# Nanobody design against a DUF2188 domain-containing protein from Pseudomonadota

Target sequence: MARAQYFVVHHQGQWKISFDGKHYGPYDTQKAAIKVAVETAHTSGKNGHDAQVLVQGTDSKFRTEWTYGNDPYPPKG

Starting nanobody, numbered sequentially: QVQLVESGGGLVQVGGSLRLSCVVSGSTSNDYNMGWYRQAPGKRREMVADIKIFGITEYAGSVKGRFTISRDNAKKTSYLQMNNVKPEDTGVYYCRLLTDSDYWGQGTQVTVSS

Computed backbone of the complex, before any changes:
């Protein structure tokens, strides 16, 4: 199953979603970018992809925020 | 701020077609999730069709093969093409957009008559 990874990044002073080498946005907050990304990933998961959202932390490292099949939809909090 | 204005609702005969439009106004990028939802009297609002920021679409099972969602980013407009309509398609149709916030239009009534 192809993996679909949606990266929430802080890029050029703004929150964006990165997928397949492209940036989308900007969004006003990390929370807003996460909400858009998770909603998109949920649709990808329902279509059969191994979908997840990863979020860039203050250390610039990515951590898994939401994974289709492991986390509830809609997310709590 | 973002505003959504639906149009194209009205009376349509069973088996007929109708095209709904949703114009997005205000300051936003084109990188938003959007969709069409409907609500019949006494029922909860349900998703009909949506299109995500990467072009991924989803349809409710009851409309798949009959309805098509599309968007024209140059016109900042989303469309719901409703074909072969049935009485159960009657309801208020709402345009929804998710970007920095969740935005909803005022709704447009679709009534399917025999």

All structures and changes in binding described here were computed, not measured.

## 1. I53G and R96Y

Compared with the starting design, I53G with R96Y was predicted to reduce affinity sharply. Binder Ile53 in CDR2 had rested against target Ile17 and Val36, while Arg96 in CDR3 had formed a salt bridge with target Glu39. The variant had no reliable pose, and either loss could have been responsible.

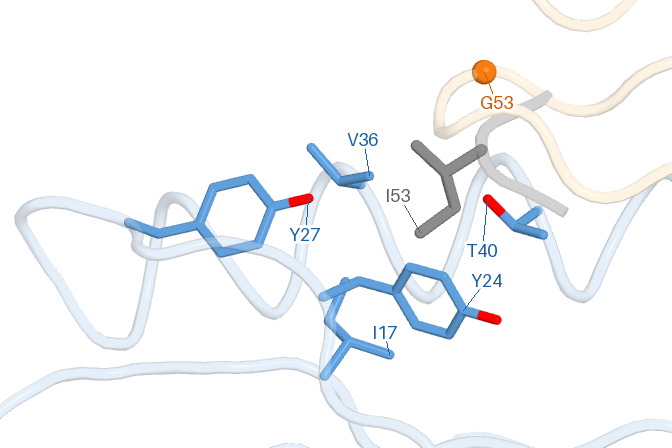
I53G near target Ile17 and Val36, with the old side chain gray, the new one orange and target residues blue. These views use one predicted model apiece and draw its polar contacts as dashes; the discussion ignores those that don't recur across predictions.

## 2. E58K

The sequence containing E58K bound far more loosely in the prediction. In CDR2, Glu58 had hydrogen-bonded to target Thr43 and paired with target Lys46. No dependable pose emerged, but reversing the charge probably turned that attraction into repulsion.

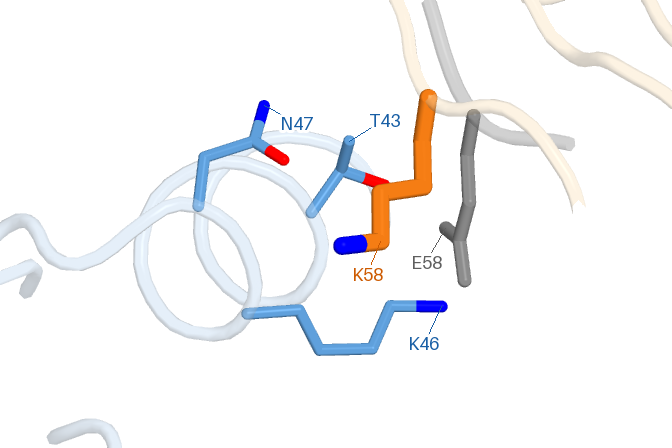
E58K beside target Thr43, Lys46 and Asn47.

## 3. D31P and D100S

The predicted affinity conferred by D31P and D100S trailed that of the running best. In CDR1, Pro31 still lay against target Tyr24 and Gly25 but lacked the aspartate's hydrogen bond to the Gly25 backbone. In CDR3, Ser100 gave up contacts with target Tyr27 and Asp28 for a backbone bond to Lys35. Neither mutation was tested alone.

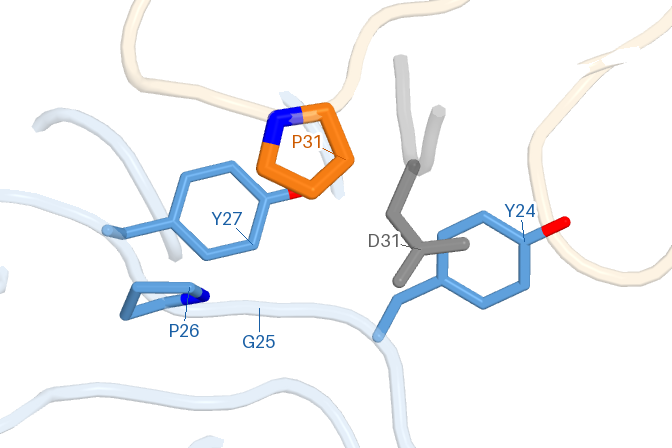
D31P beside the target stretch from Tyr24 to Tyr27.

## 4. I53P and F54P

Together, I53P and F54P were predicted to lower affinity greatly, and the binder could not be placed with confidence. Ile53 and Phe54 had covered a largely hydrophobic target patch including Tyr6, Ile17, Phe19, Tyr24 and Val36. Consecutive prolines may have distorted CDR2.

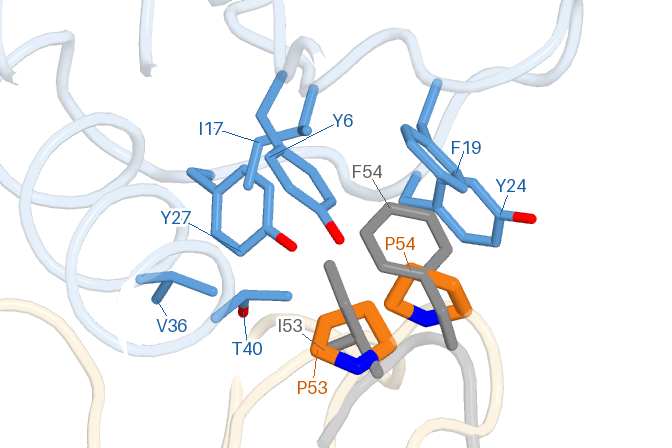
I53P and F54P near target Tyr6, Ile17, Phe19 and Tyr24.

## 5. R96G

The sequence containing R96G was modelled as binding much more loosely, with no trustworthy pose. Glycine cannot form arginine's salt bridge to target Glu39, suggesting that the loss of Arg96 alone could have explained step 1.

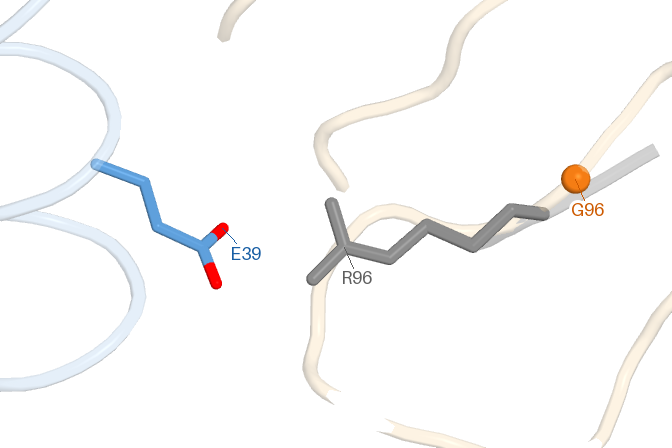
R96G opposite target Glu39.

## 6. N33T

The computed affinity with N33T fell far below that of the running best. Asn33 in CDR1 had hydrogen-bonded to target Glu39, Thr40 and the Val36 backbone. The variant's pose was uncertain, but the shorter, branched threonine probably could not reproduce the amide's network.

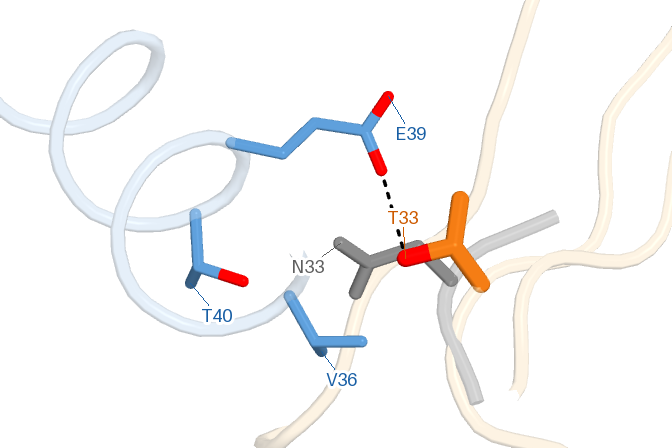
N33T facing target Val36, Glu39 and Thr40.

## 7. S29N and D100N

S29N with D100N was predicted to enhance affinity, and both were carried forward. Ser29 in CDR1 had only grazed target Gly25 and Pro26, whereas Asn29 hydrogen-bonded to their backbones. Asp100 had placed a negative charge near target Asp28; neutral Asn100 kept the bond to that residue's backbone and added one to its side chain. Relief of repulsion plausibly helped, although the mutations were not separated.

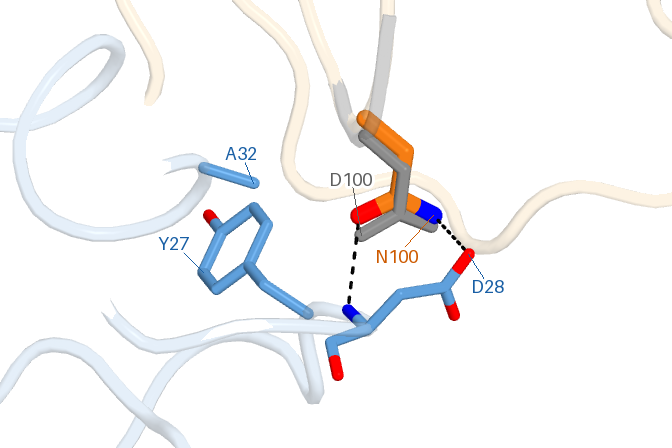
D100N near target Tyr27, Asp28 and Ala32.

## 8. D31L and N33H

The sequence containing D31L and N33H bound more loosely than the new running best in the model. Leu31 made no lasting contact, forfeiting the bonds to target Gly25 and Tyr27. His33 still bonded to target Glu39, but not to Val36 or Thr40. Either loss of hydrogen bonds could have contributed.

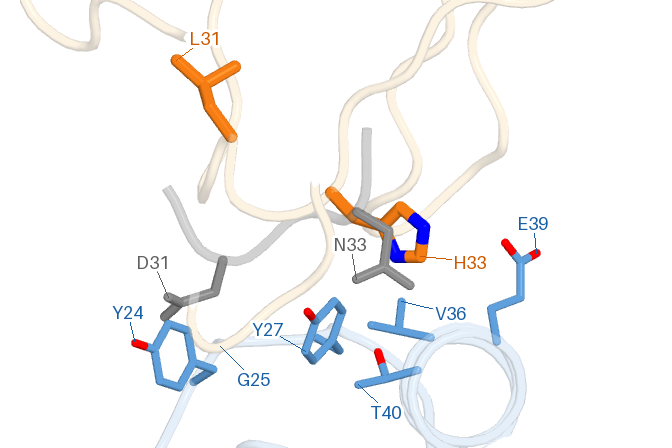
D31L and N33H near target Tyr24, Gly25, Val36 and Glu39.

## 9. L98Q

The affinity expected from L98Q lagged far behind that of the running best. Leu98 in CDR3 had nestled against Lys35, Val36 and Glu39 on the target helix. Gln98 touched only Glu39, and binder Asn33 lost its bond to that residue. A polar amide seemed poorly suited to a surface formed by valine and the carbon stems of charged side chains.

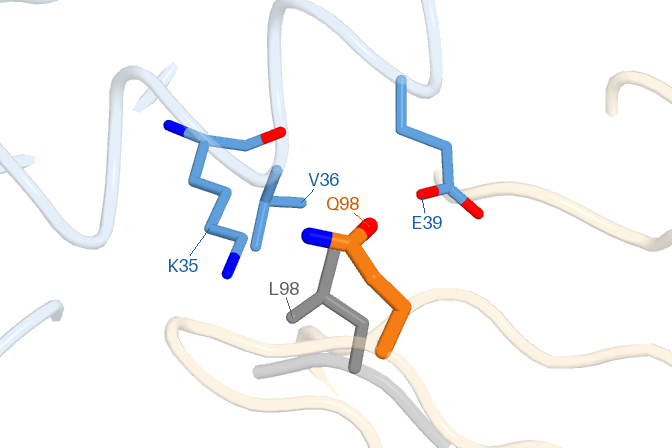
L98Q against target Lys35, Val36 and Glu39.

## 10. R96K and T99P

R96K with T99P was predicted to weaken binding greatly. Although still positive, Lys96 held no steady target contact, so the salt bridge to Glu39 disappeared. Pro99 leaned on target Lys35, Val36 and Glu39, where threonine had made only glancing contact with the target. Arginine's longer reach may have mattered, but proline could also have reshaped CDR3.

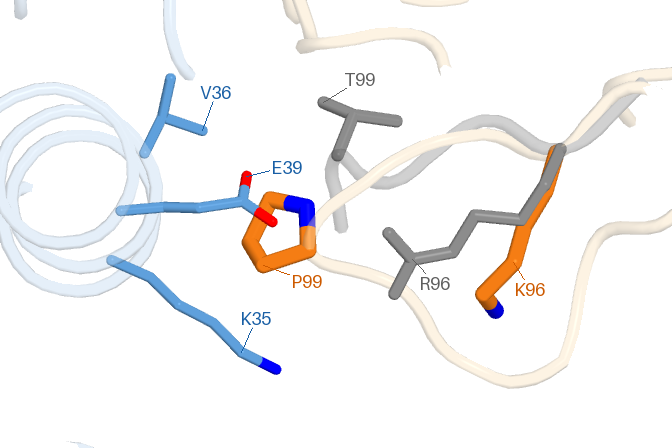
R96K and T99P near target Lys35, Val36 and Glu39, with the old binder laid onto the new pose.

## 11. I56D

The sequence containing I56D bound more tightly in the prediction and became the running best. Ile56 in CDR2 had rested on target Thr43, while Asp56 merely brushed Tyr6, Thr43, Ser44 and Asn47. Those polar surroundings could accommodate aspartate, but the contacts did not explain the gain.

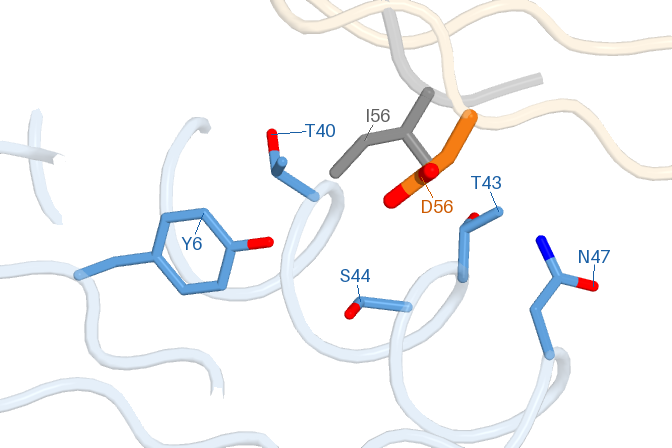
I56D near target Tyr6, Thr43, Ser44 and Asn47.

## 12. F54D

The predicted affinity conferred by F54D exceeded that of the running best, and the mutation was kept. Phe54 had contacted target Tyr6, Phe19, Tyr24 and Thr40. Asp54 stayed against Phe19 and hydrogen-bonded to Tyr6, while binder Ile53 regained contact with target Ile17 and Val36. The smaller residue may have let its neighbor settle into the hydrophobic patch.

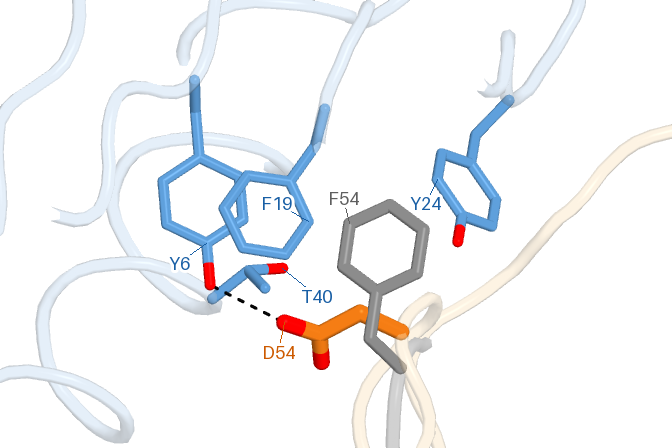
F54D among target Tyr6, Phe19, Tyr24 and Thr40.

## 13. I53H

I53H was predicted to cut affinity severely and gave no credible pose. Ile53 had been seated among target Ile17, Tyr24, Val36 and Thr40. A flat, polar imidazole probably matched this mostly nonpolar site less well than a branched hydrocarbon.

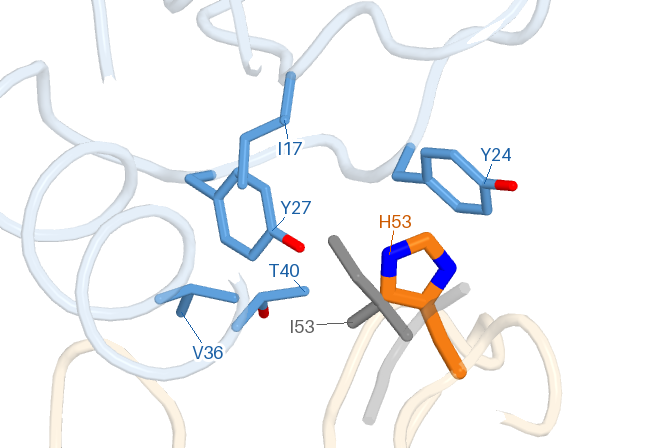
I53H, laid onto the earlier design's pose, near target Ile17, Tyr24, Val36 and Thr40.

## 14. N33Q and N100R

The sequence containing N33Q and N100R was computed to bind far more loosely, and its placement was unreliable. The asparagines had bonded to the target helix and to target Asp28, respectively. Both replacements were longer and may have disrupted that geometry, even though arginine complements the charge of Asp28. Their individual effects remained unknown.

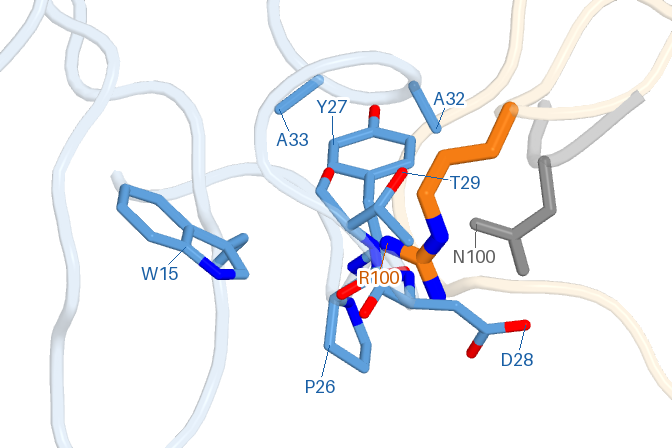
N100R, laid onto the earlier design's pose, near target Tyr27, Asp28 and Thr29.

## 15. K52Y

The modelled affinity with K52Y fell well short of the running best, a large drop. Lys52 in CDR2 had lain along target Glu39, Thr40 and Thr43, hydrogen-bonding to Thr43. No confident complex was obtained; a bulky, neutral ring may have fitted poorly where a flexible, positive chain had bordered Glu39.

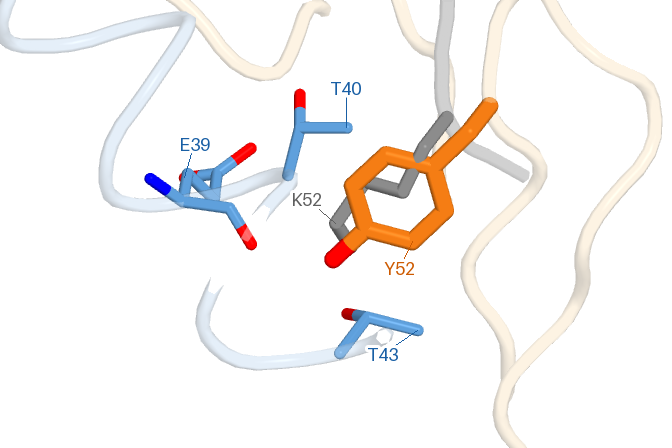
K52Y, laid onto the earlier design's pose, beside target Glu39, Thr40 and Thr43.

## 16. D56N

D56N was predicted to leave affinity about unchanged and was not adopted. In the running best, Asp56 touched target Thr43 and hydrogen-bonded to Asn47, whereas Asn56 only skimmed that area. Neither the charge nor that bond appeared essential.

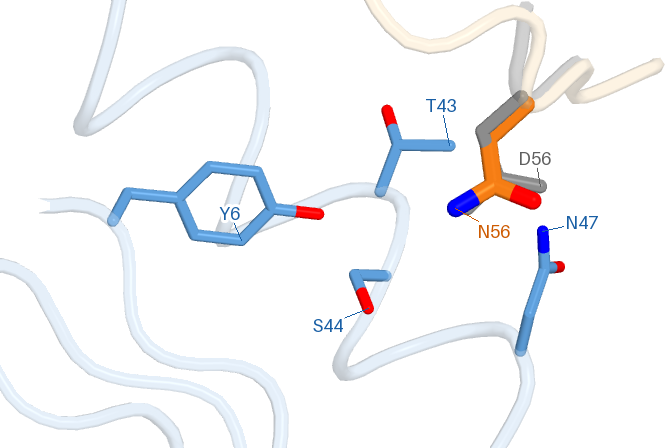
D56N near target Thr43, Ser44 and Asn47.

## 17. N29S and D56I

The sequence containing N29S and D56I bound with similar predicted tightness, so the running best stayed. Asn29 had by then only grazed the target loop, as did Ser29. Ile56 lost the bond to target Asn47 but lay against Thr43 and Ser44. Unless the reversions offset each other, neither position mattered much in this background, which tentatively pointed to Asn100 for the gain in step 7.

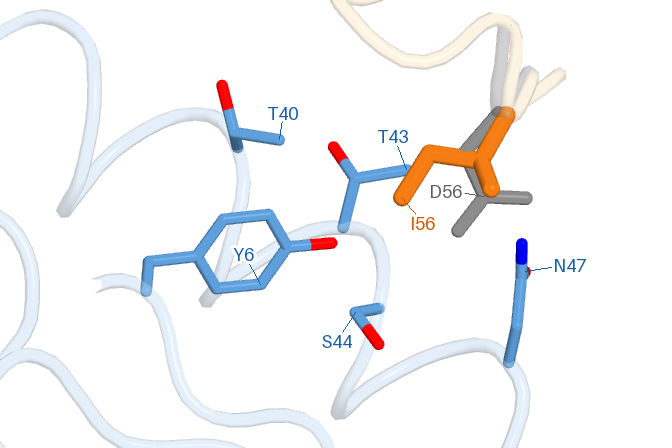
D56I near target Thr43, Ser44 and Asn47.

## The overall best design

The best design, reached in step 12, carried S29N, F54D, I56D and D100N. It was predicted to bind far better than the starting nanobody, and its interface was modelled with confidence.

Final sequence: QVQLVESGGGLVQVGGSLRLSCVVSGSTNNDYNMGWYRQAPGKRREMVADIKIDGDTEYAGSVKGRFTISRDNAKKTSYLQMNNVKPEDTGVYYCRLLTNSDYWGQGTQVTVSS

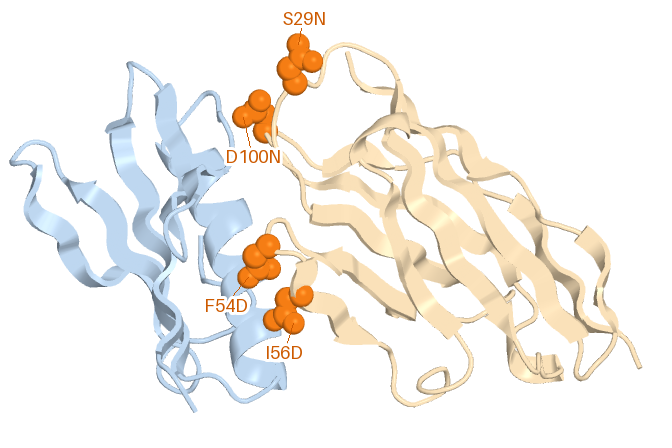
The final complex, with the target pale blue, the binder pale orange and side chains that differ from the start as orange spheres.

## What the target wants from a binder

The predictions favored a binder anchored on the target helix. Around target Glu39, that meant Arg96 for a salt bridge, Asn33 for hydrogen bonds and Lys52 lying alongside. They also favored aliphatic Ile53 and Leu98 against target Val36, and acidic Glu58 opposite target Lys46. Binder Asp102 paired with target Lys35 but was never varied.

Toward the edges, the models preferred Asp54 to phenylalanine beside target Tyr6. With less certainty, they favored Asp31 at the backbone of target Gly25 and neutral Asn100 beside target Asp28. Binder positions 29 and 56 appeared more tolerant.

The predictions argued against reversing the charge at binder position 58, putting polar side chains at 53 or 98, and replacing Asn33, Lys52 or Arg96. Every variant that introduced proline into a binding loop also fared worse, though always alongside another mutation.